Researcher: A phenylalanine on a helix, with lysines nearby, marks this site on a bacterial group II intron maturase-specific domain-containing protein. The binder is a nanobody, numbered sequentially rather than by an antibody scheme.

Target: MSKAALKSMRQKIRTLRVRTRTELSLGEIAKWLNPIINGWLAYYGCYTRSALYGLCRHVNMTLVRWARRKFKPLRQHKIKAMLFLAKIADQYPNLFAHWRAGMIGAFA

Starting nanobody: QVQLQESGGGLVQAGGSLRLSCAASGNISSNYYMGWYRQAPGKEREFVAGIWGSSTDYADSVKGRFTISRDNAKNTVYLQMNSLKPEDTAVYYCAARNFITDEDYWGQGTQVTVSS

In silico complex, binder last:
Amino acid sequence: MSKAALKSMRQKIRTLRVRTRTELSLGEIAKWLNPIINGWLAYYGCYTRSALYGLCRHVNMTLVRWARRKFKPLRQHKIKAMLFLAKIADQYPNLFAHWRAGMIGAFA
Amino acid sequence: QVQLQESGGGLVQAGGSLRLSCAASGNISSNYYMGWYRQAPGKEREFVAGIWGSSTDYADSVKGRFTISRDNAKNTVYLQMNSLKPEDTAVYYCAARNFITDEDYWGQGTQVTVSS
Repeated sequence: MSKAALKSMRQKIRTLRVRTRTELSLGEIAKWLNPIINGWLAYYGCYTRSALYGLCRHVNMTLVRWARRKFKPLRQHKIKAMLFLAKIADQYPNLFAHWRAGMIGAFA
Repeated sequence: QVQLQESGGGLVQAGGSLRLSCAASGNISSNYYMGWYRQAPGKEREFVAGIWGSSTDYADSVKGRFTISRDNAKNTVYLQMNSLKPEDTAVYYCAARNFITDEDYWGQGTQVTVSS
């Protein structure tokens, strides 16, 4: 997988502006992002696991930024927001496509 | 789906203590924020205390006097209220929020009256 393809996929997530969509529930965000993530897993998962990890980490950190913006108790607490999402991923590993594929630990 | 029932309210003299309980009839998982709110007559409902996983949060007006806790085996959240003041007089509500769906659930409230 080329550096240009990875940059393009990260840019795809940035252009969705997920962080600002605080009116959406986490479940609605999952329904929105899962088709994109599934496309990545289907196309690239057979070739470059390390590059796929980086993309999934980017998605997870986008979710952390979203949670910090949405929930006042998390706003100034990055580690607390990471633990919040990690706990949900542990309990609901099928919520996001990349969590089901085992990319849960990519929150740090 | 989740039904919440508060208990433990009543009349108490200033300086006294009460323990409120919130029993849930549905399964409360770790993805629920649980909290206590209160509403005095003619005032807006205000946050008192919340618990989420191992994390707790308190309104400034109750810090050091009130303690929230959870017993997951009993599906119950508690509010221990010490050093009560007349200003704590209100209907106390238990609330739950599902962080995946953003659904909120409320109990019907329990009256706490603190006499001077």

How do they meet?

Modeller: Structures and outcomes here are all computed, not measured. That phenylalanine, target F84, touches binder W52 in CDR2 and F99 in CDR3. In CDR1, S30 and N31 hydrogen-bond to target Q91 and Y92. The backbone of binder I100 bonds to target S25 and G27, and binder D102 forms a salt bridge with target K70.

Researcher: Is complex formation favoured or disfavoured by W52->L with D102->N?

Modeller: Favoured, in the prediction, so this candidate becomes the incumbent, the design that further substitutions build on. L52 keeps the tryptophan's contacts with target L74 and F84 and adds F71 and P73. N102 trades the salt bridge to target K70 for a hydrogen bond. Binder Y33 and S55 settle against target P73, while binder S30 loses its contacts. The smaller leucine may allow closer seating, though neither substitution is tested alone.

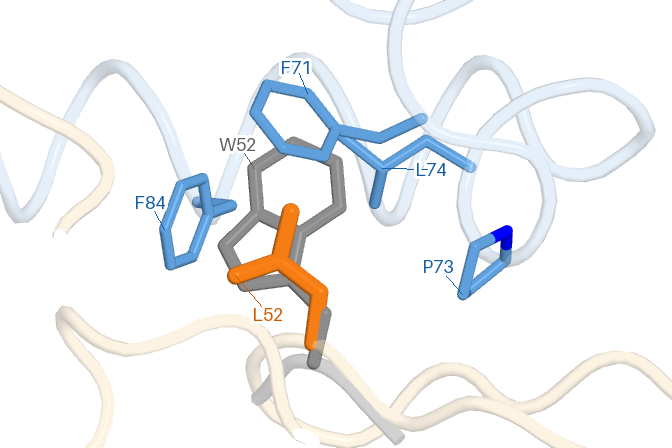
W52->L by target F71, P73, L74 and F84, with the old binder overlaid on the new pose, the old side chain gray, the new orange and the target blue. In every panel, a dashed line is a polar contact in that particular model; the description keeps to bonds found in a majority of the models.

Researcher: Would N31->T, D57->S and F99->I make the binder better?

Modeller: Probably, yes, and all are carried forward. I99 covers less of the target than the phenylalanine but keeps F71 and F84, and takes over binder I100's backbone bond to target L26. T31 rests against target Y92 instead of hydrogen-bonding to it, and S57 stays on target K72 and P73. Binder S30 regains target Q91, and framework F47 meets target K72. The contacts single out no cause.

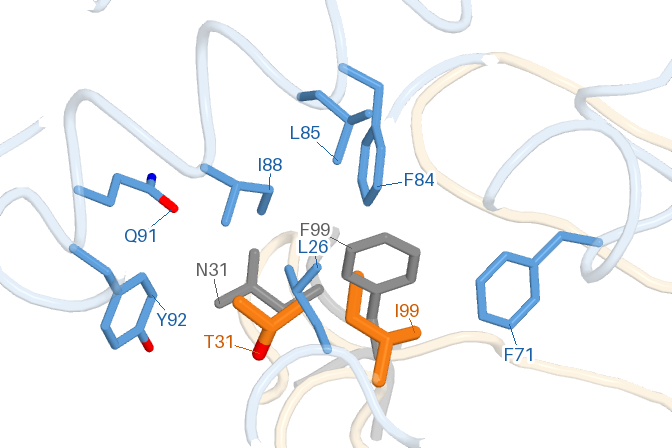
F99->I and N31->T, with target L26, F71, F84 and Y92.

Researcher: Should the combination of L52->N, G53->R and S57->F be avoided?

Modeller: Yes, predicted binding drops sharply, and no reliable pose emerges. In the incumbent, L52 lies among target F71, P73, L74 and F84, G53 grazes F84, and S57 touches K72 and P73. A polar amide in that greasy patch, or added bulk beside it, could be responsible.

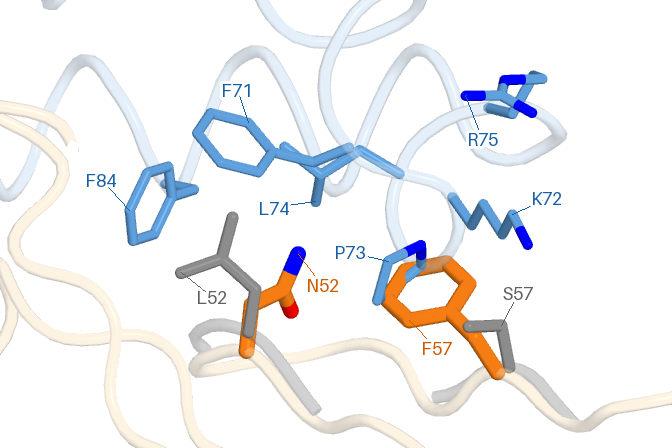
L52->N and S57->F overlaid on the earlier pose, with target F71, K72, P73 and F84.

Researcher: With S30->I and I100->L, is binding stronger or weaker?

Modeller: Much stronger, as modelled, and this is the new incumbent. I30 gives up serine's hydrogen bond to target Q91, keeps K87 and reaches F84 and I88. L100 retains the backbone bonds and the contact with target Y92, adding L26. Both plausibly bury more nonpolar surface, although binder R97 now sits near the like charge of target K70.

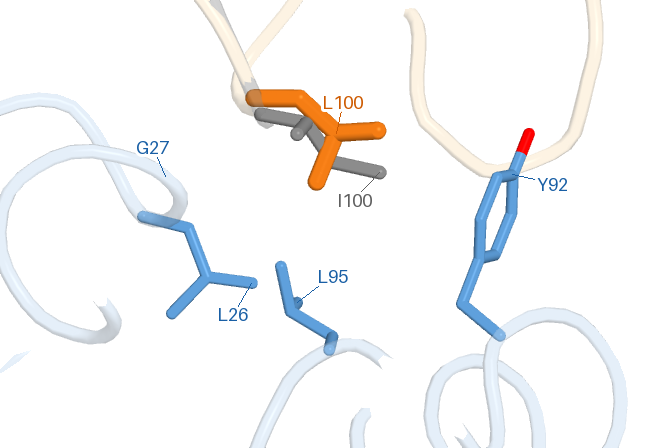
I100->L, with target L26, G27, Y92 and L95.

Researcher: Does the candidate with R97->Y and I99->F bind more tightly than the incumbent?

Modeller: No, binding is predicted to be far weaker. Y97 replaces the charge repulsion with a hydrogen bond to target K70 and touches F71, while F99 adds packing against target L26 and I88. Binder N102 shifts its hydrogen bond from target K70 to E28. These mostly attractive contacts do not explain the loss.

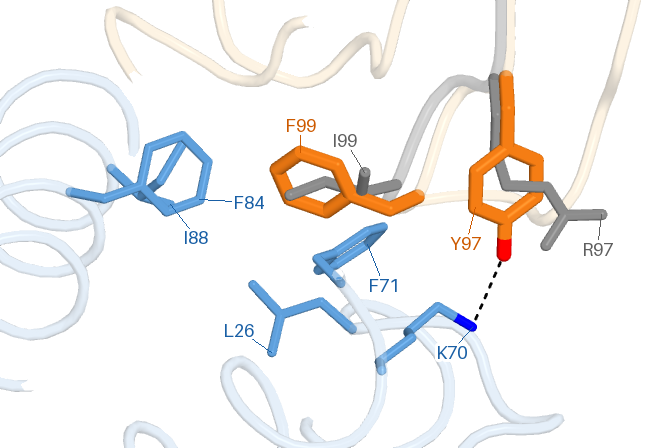
I99->F and R97->Y, with target L26, K70, F71, F84 and I88.

Researcher: Would G53->R with N102->H compromise the binder's hold?

Modeller: Yes, severely, by the prediction, which cannot place this candidate with confidence. Arginine may not fit where glycine skims target F84, and histidine may not reproduce asparagine's hydrogen bonds to target K70 and the E23 backbone.

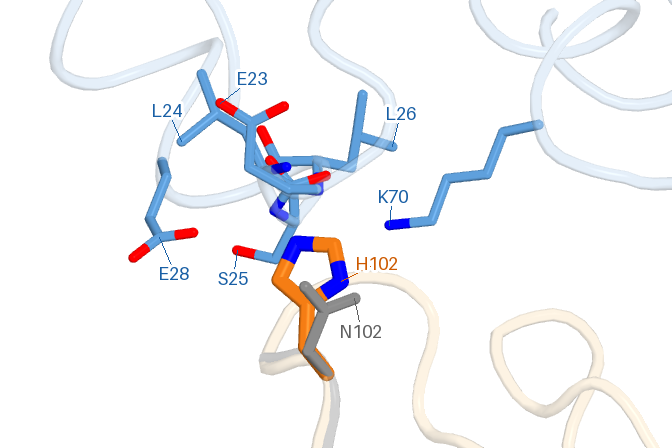
N102->H overlaid on the earlier pose, with target E23, S25 and K70.

Researcher: Do G50->D and N102->D favour or disfavour the complex?

Modeller: They are predicted to favour it, and both join the incumbent. Where glycine only brushed target P73, D50 rests against it and forms a salt bridge with K72. D102 loses the bond to target E23 but restores the salt bridge with K70, and binder R97 no longer crowds that lysine. Binder S29 also bonds to target Y92. Matching lysines with carboxylates is the likely benefit.

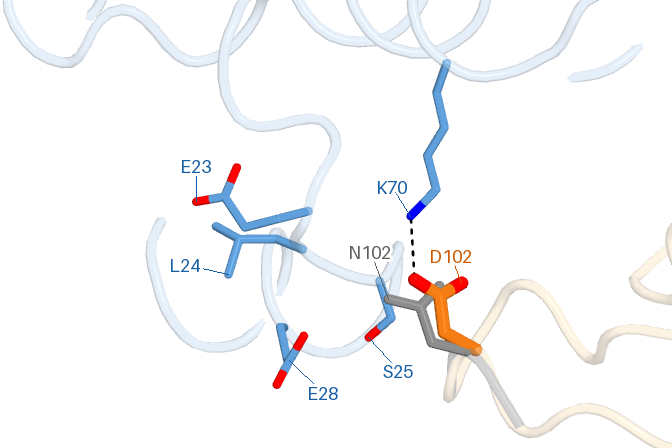
N102->D, with target E23, S25, E28 and K70.

Researcher: Would Y33->H, I51->V and L100->G improve the binder?

Modeller: Probably not; it looks far worse, with no dependable pose. Glycine removes the side chain that lay against target L26, Y92 and L95, and histidine may not replace tyrosine on target F71, K72 and P73. Binder I51 hardly meets the target, but the blame cannot be divided.

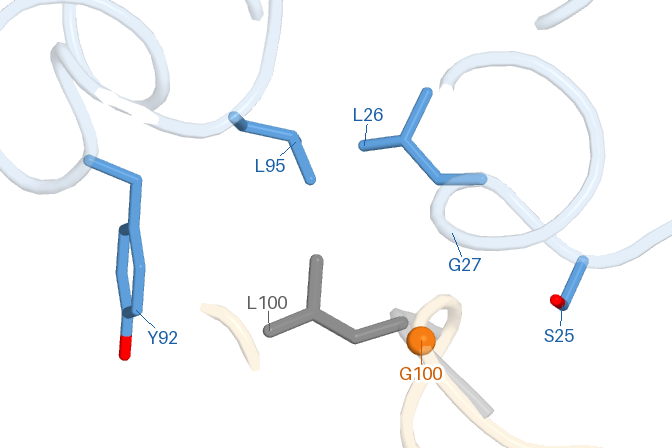
L100->G overlaid on the earlier pose, with target L26, Y92 and L95.

Researcher: Is I51->L with L52->V and G53->P a set to avoid?

Modeller: Yes, computed binding falls steeply. L51 remains marginal, the shorter V52 loses target F71, and P53 presses on F84. Binder S54 and S55 gain hydrogen bonds to the target backbone, but binder I30 leaves target F84 and binder Y33 leaves target P73. Reshaping CDR2 may unsettle CDR1.

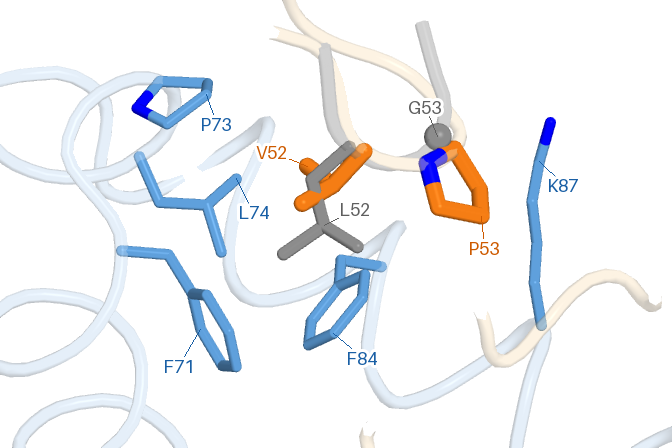
L52->V and G53->P, with target F71, P73, L74 and F84.

Researcher: Which word fits binding after Y33->W and D50->V, stronger or weaker?

Modeller: Weaker, in the prediction. W33 keeps target F71 but loses P73 and the hydrogen bond to K72. V50 cannot form the salt bridge to that lysine, and binder F47 also parts from it. Leaving target K72 without these partners probably accounts for the decline.

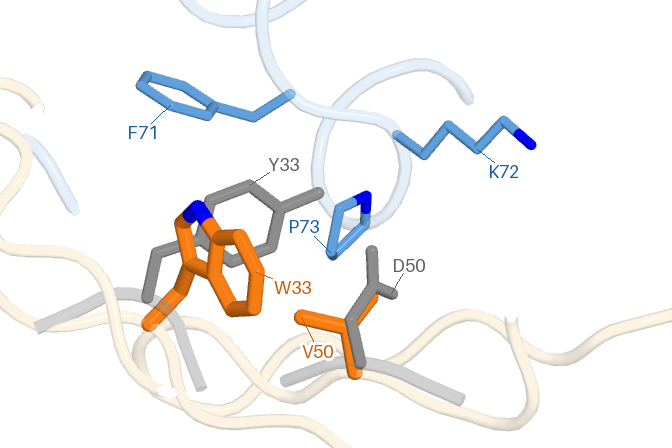
Y33->W and D50->V, with target F71, K72 and P73.

Researcher: Do L52->F and T101->V give tighter binding than the incumbent's?

Modeller: No, modelled binding is much weaker. F52 touches the same target residues as leucine, and binder position 101 still just grazes target S25. The losses lie elsewhere: binder F47 leaves target K72, D50's salt bridge breaks, and binder I99 leaves target F84. The larger ring may wedge its neighbours away.

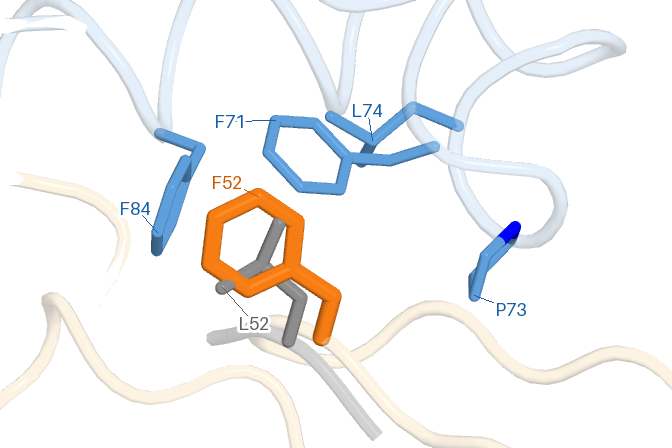
L52->F, with target F71, P73, L74 and F84.

Researcher: Would L100->T and T101->D loosen the hold on the target?

Modeller: Yes, a large loss is expected, and the pose is uncertain. Threonine offers less nonpolar surface than leucine to target L26, Y92 and L95, while aspartate brings a charge near target S25. Either could hurt.

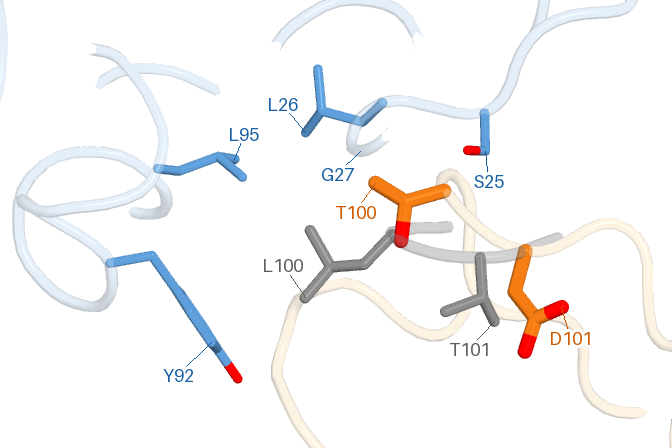
L100->T and T101->D overlaid on the earlier pose, with target S25, L26, Y92 and L95.

Researcher: Is association favoured or disfavoured by S55->I and I99->V?

Modeller: Disfavoured, as computed. I55 extends beyond target P73 to L74, H77 and K80. However, V99 loses target F84 while keeping F71 and its backbone bond, and binder S29 loses target Y92. The new contacts apparently do not make up the difference.

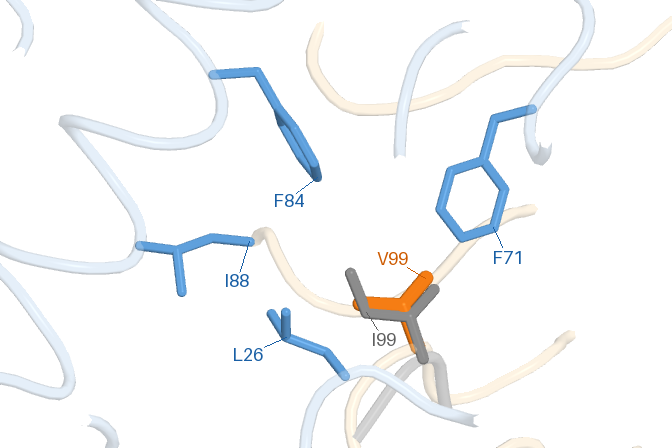
I99->V, with target L26, F71, F84 and I88.

Researcher: Would D50->Y and D102->Y make a better binder?

Modeller: Probably not; it looks much worse. Both salt bridges disappear and the nanobody adopts a different pose. Y50 has no stable partner, and binder Y102 lies against target Y53, C56, R57 and G102. This suggests that the aspartates help to position the binder.

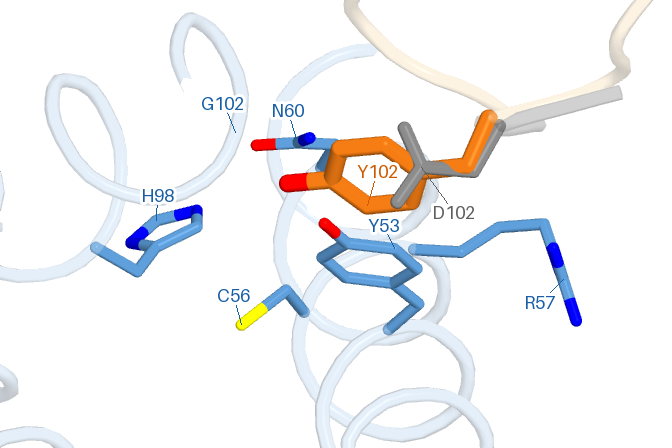
D102->Y, with the old binder overlaid on the new pose beside target Y53, C56, R57 and G102.

Researcher: Should I30->S with I99->F be avoided?

Modeller: Yes, predicted binding drops greatly. S30 bonds to target Q91 but gives up F84, K87 and I88, and binder S29 loses target Y92. F99 again adds packing on target L26 and I88. Both candidates that restore this phenylalanine fare badly, though neither isolates it.

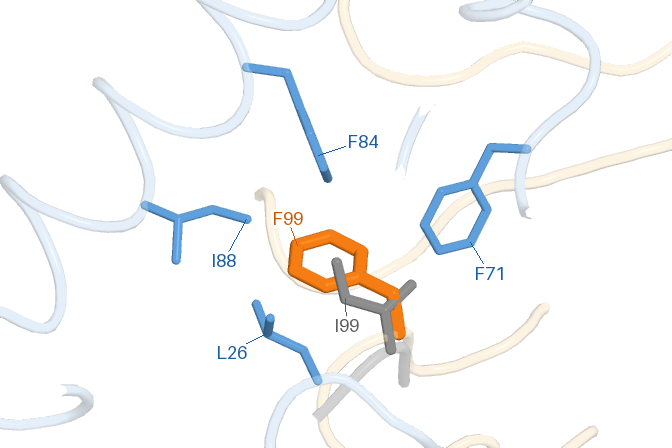
I99->F, with target L26, F71, F84 and I88.

Researcher: Stronger or weaker, for I51->T with D102->F?

Modeller: Far weaker is the prediction, with no trustworthy pose. Phenylalanine cannot replace aspartate's salt bridge to target K70. Binder I51 scarcely reaches target P73, so any effect of threonine might come through the nanobody's own packing.

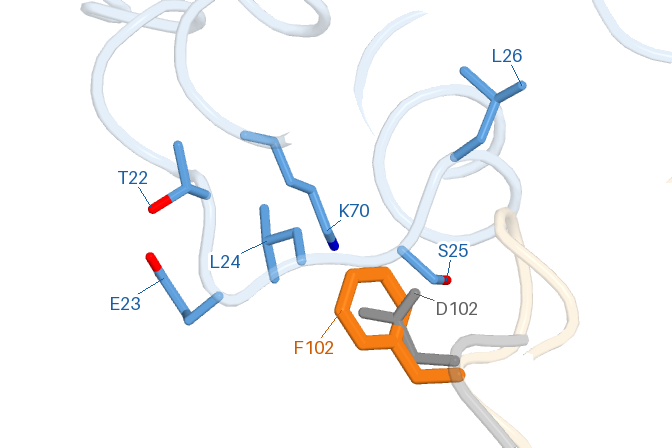
D102->F overlaid on the earlier pose, with target E23, S25 and K70.

Researcher: Does the candidate with I30->V and I99->V bind more tightly than the incumbent?

Modeller: No, predicted binding is essentially unchanged, so the incumbent stays. V30 keeps target F84, K87 and I88 and adds Q91. V99 again loses target F84, while binder S55 gains a bond to the target P73 backbone. Valine therefore seems tolerable at 99. Its earlier setback may reflect S55->I, or the changes here may compensate for it.

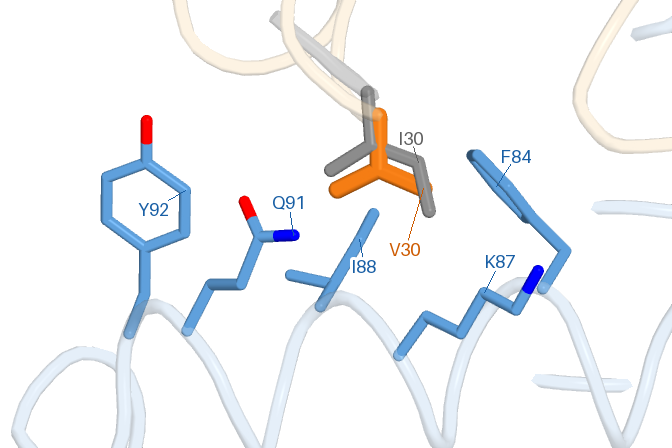
I30->V, with target F84, K87, I88 and Q91.

Researcher: Which design is best overall?

Modeller: The one carrying S30->I, N31->T, G50->D, W52->L, D57->S, F99->I and I100->L, with D102 restored. It is predicted to bind far better than the starting nanobody, through a confidently modelled interface.

Final nanobody: QVQLQESGGGLVQAGGSLRLSCAASGNISITYYMGWYRQAPGKEREFVADILGSSTSYADSVKGRFTISRDNAKNTVYLQMNSLKPEDTAVYYCAARNILTDEDYWGQGTQVTVSS

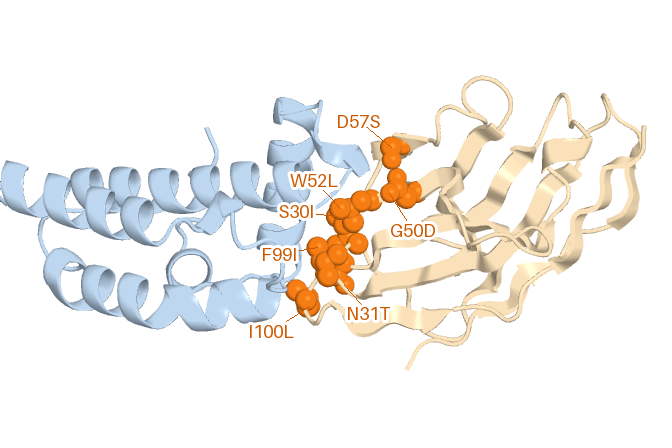
The final complex, with the target pale blue, the binder pale orange and the side chains that differ from the start as orange spheres.

Researcher: What does this target want from a binder?

Modeller: The predictions favour medium-sized aliphatic side chains on its hydrophobic surface. Binder I30, L52 and I99 surround target F84, with L52 and I99 also covering F71. Binder L100 lies against target L26, Y92 and L95, while the CDR3 backbone hydrogen-bonds to the target from S25 to G27.

They also favour acidic partners for the lysines, binder D50 for target K72 and binder D102 for target K70, although asparagine serves at 102 in earlier incumbents. Binder Y33 supports K72 with a hydrogen bond.

They count against aromatics at binder positions 52 and 99, arginine or proline at 53, small or polar residues at 100, and hydrophobic replacements for the aspartates. Valines at 30 and 99 appear tolerated together. Since every candidate combines substitutions, these preferences are inferences, but they point to fit and charge pairing mattering more than extra bulk.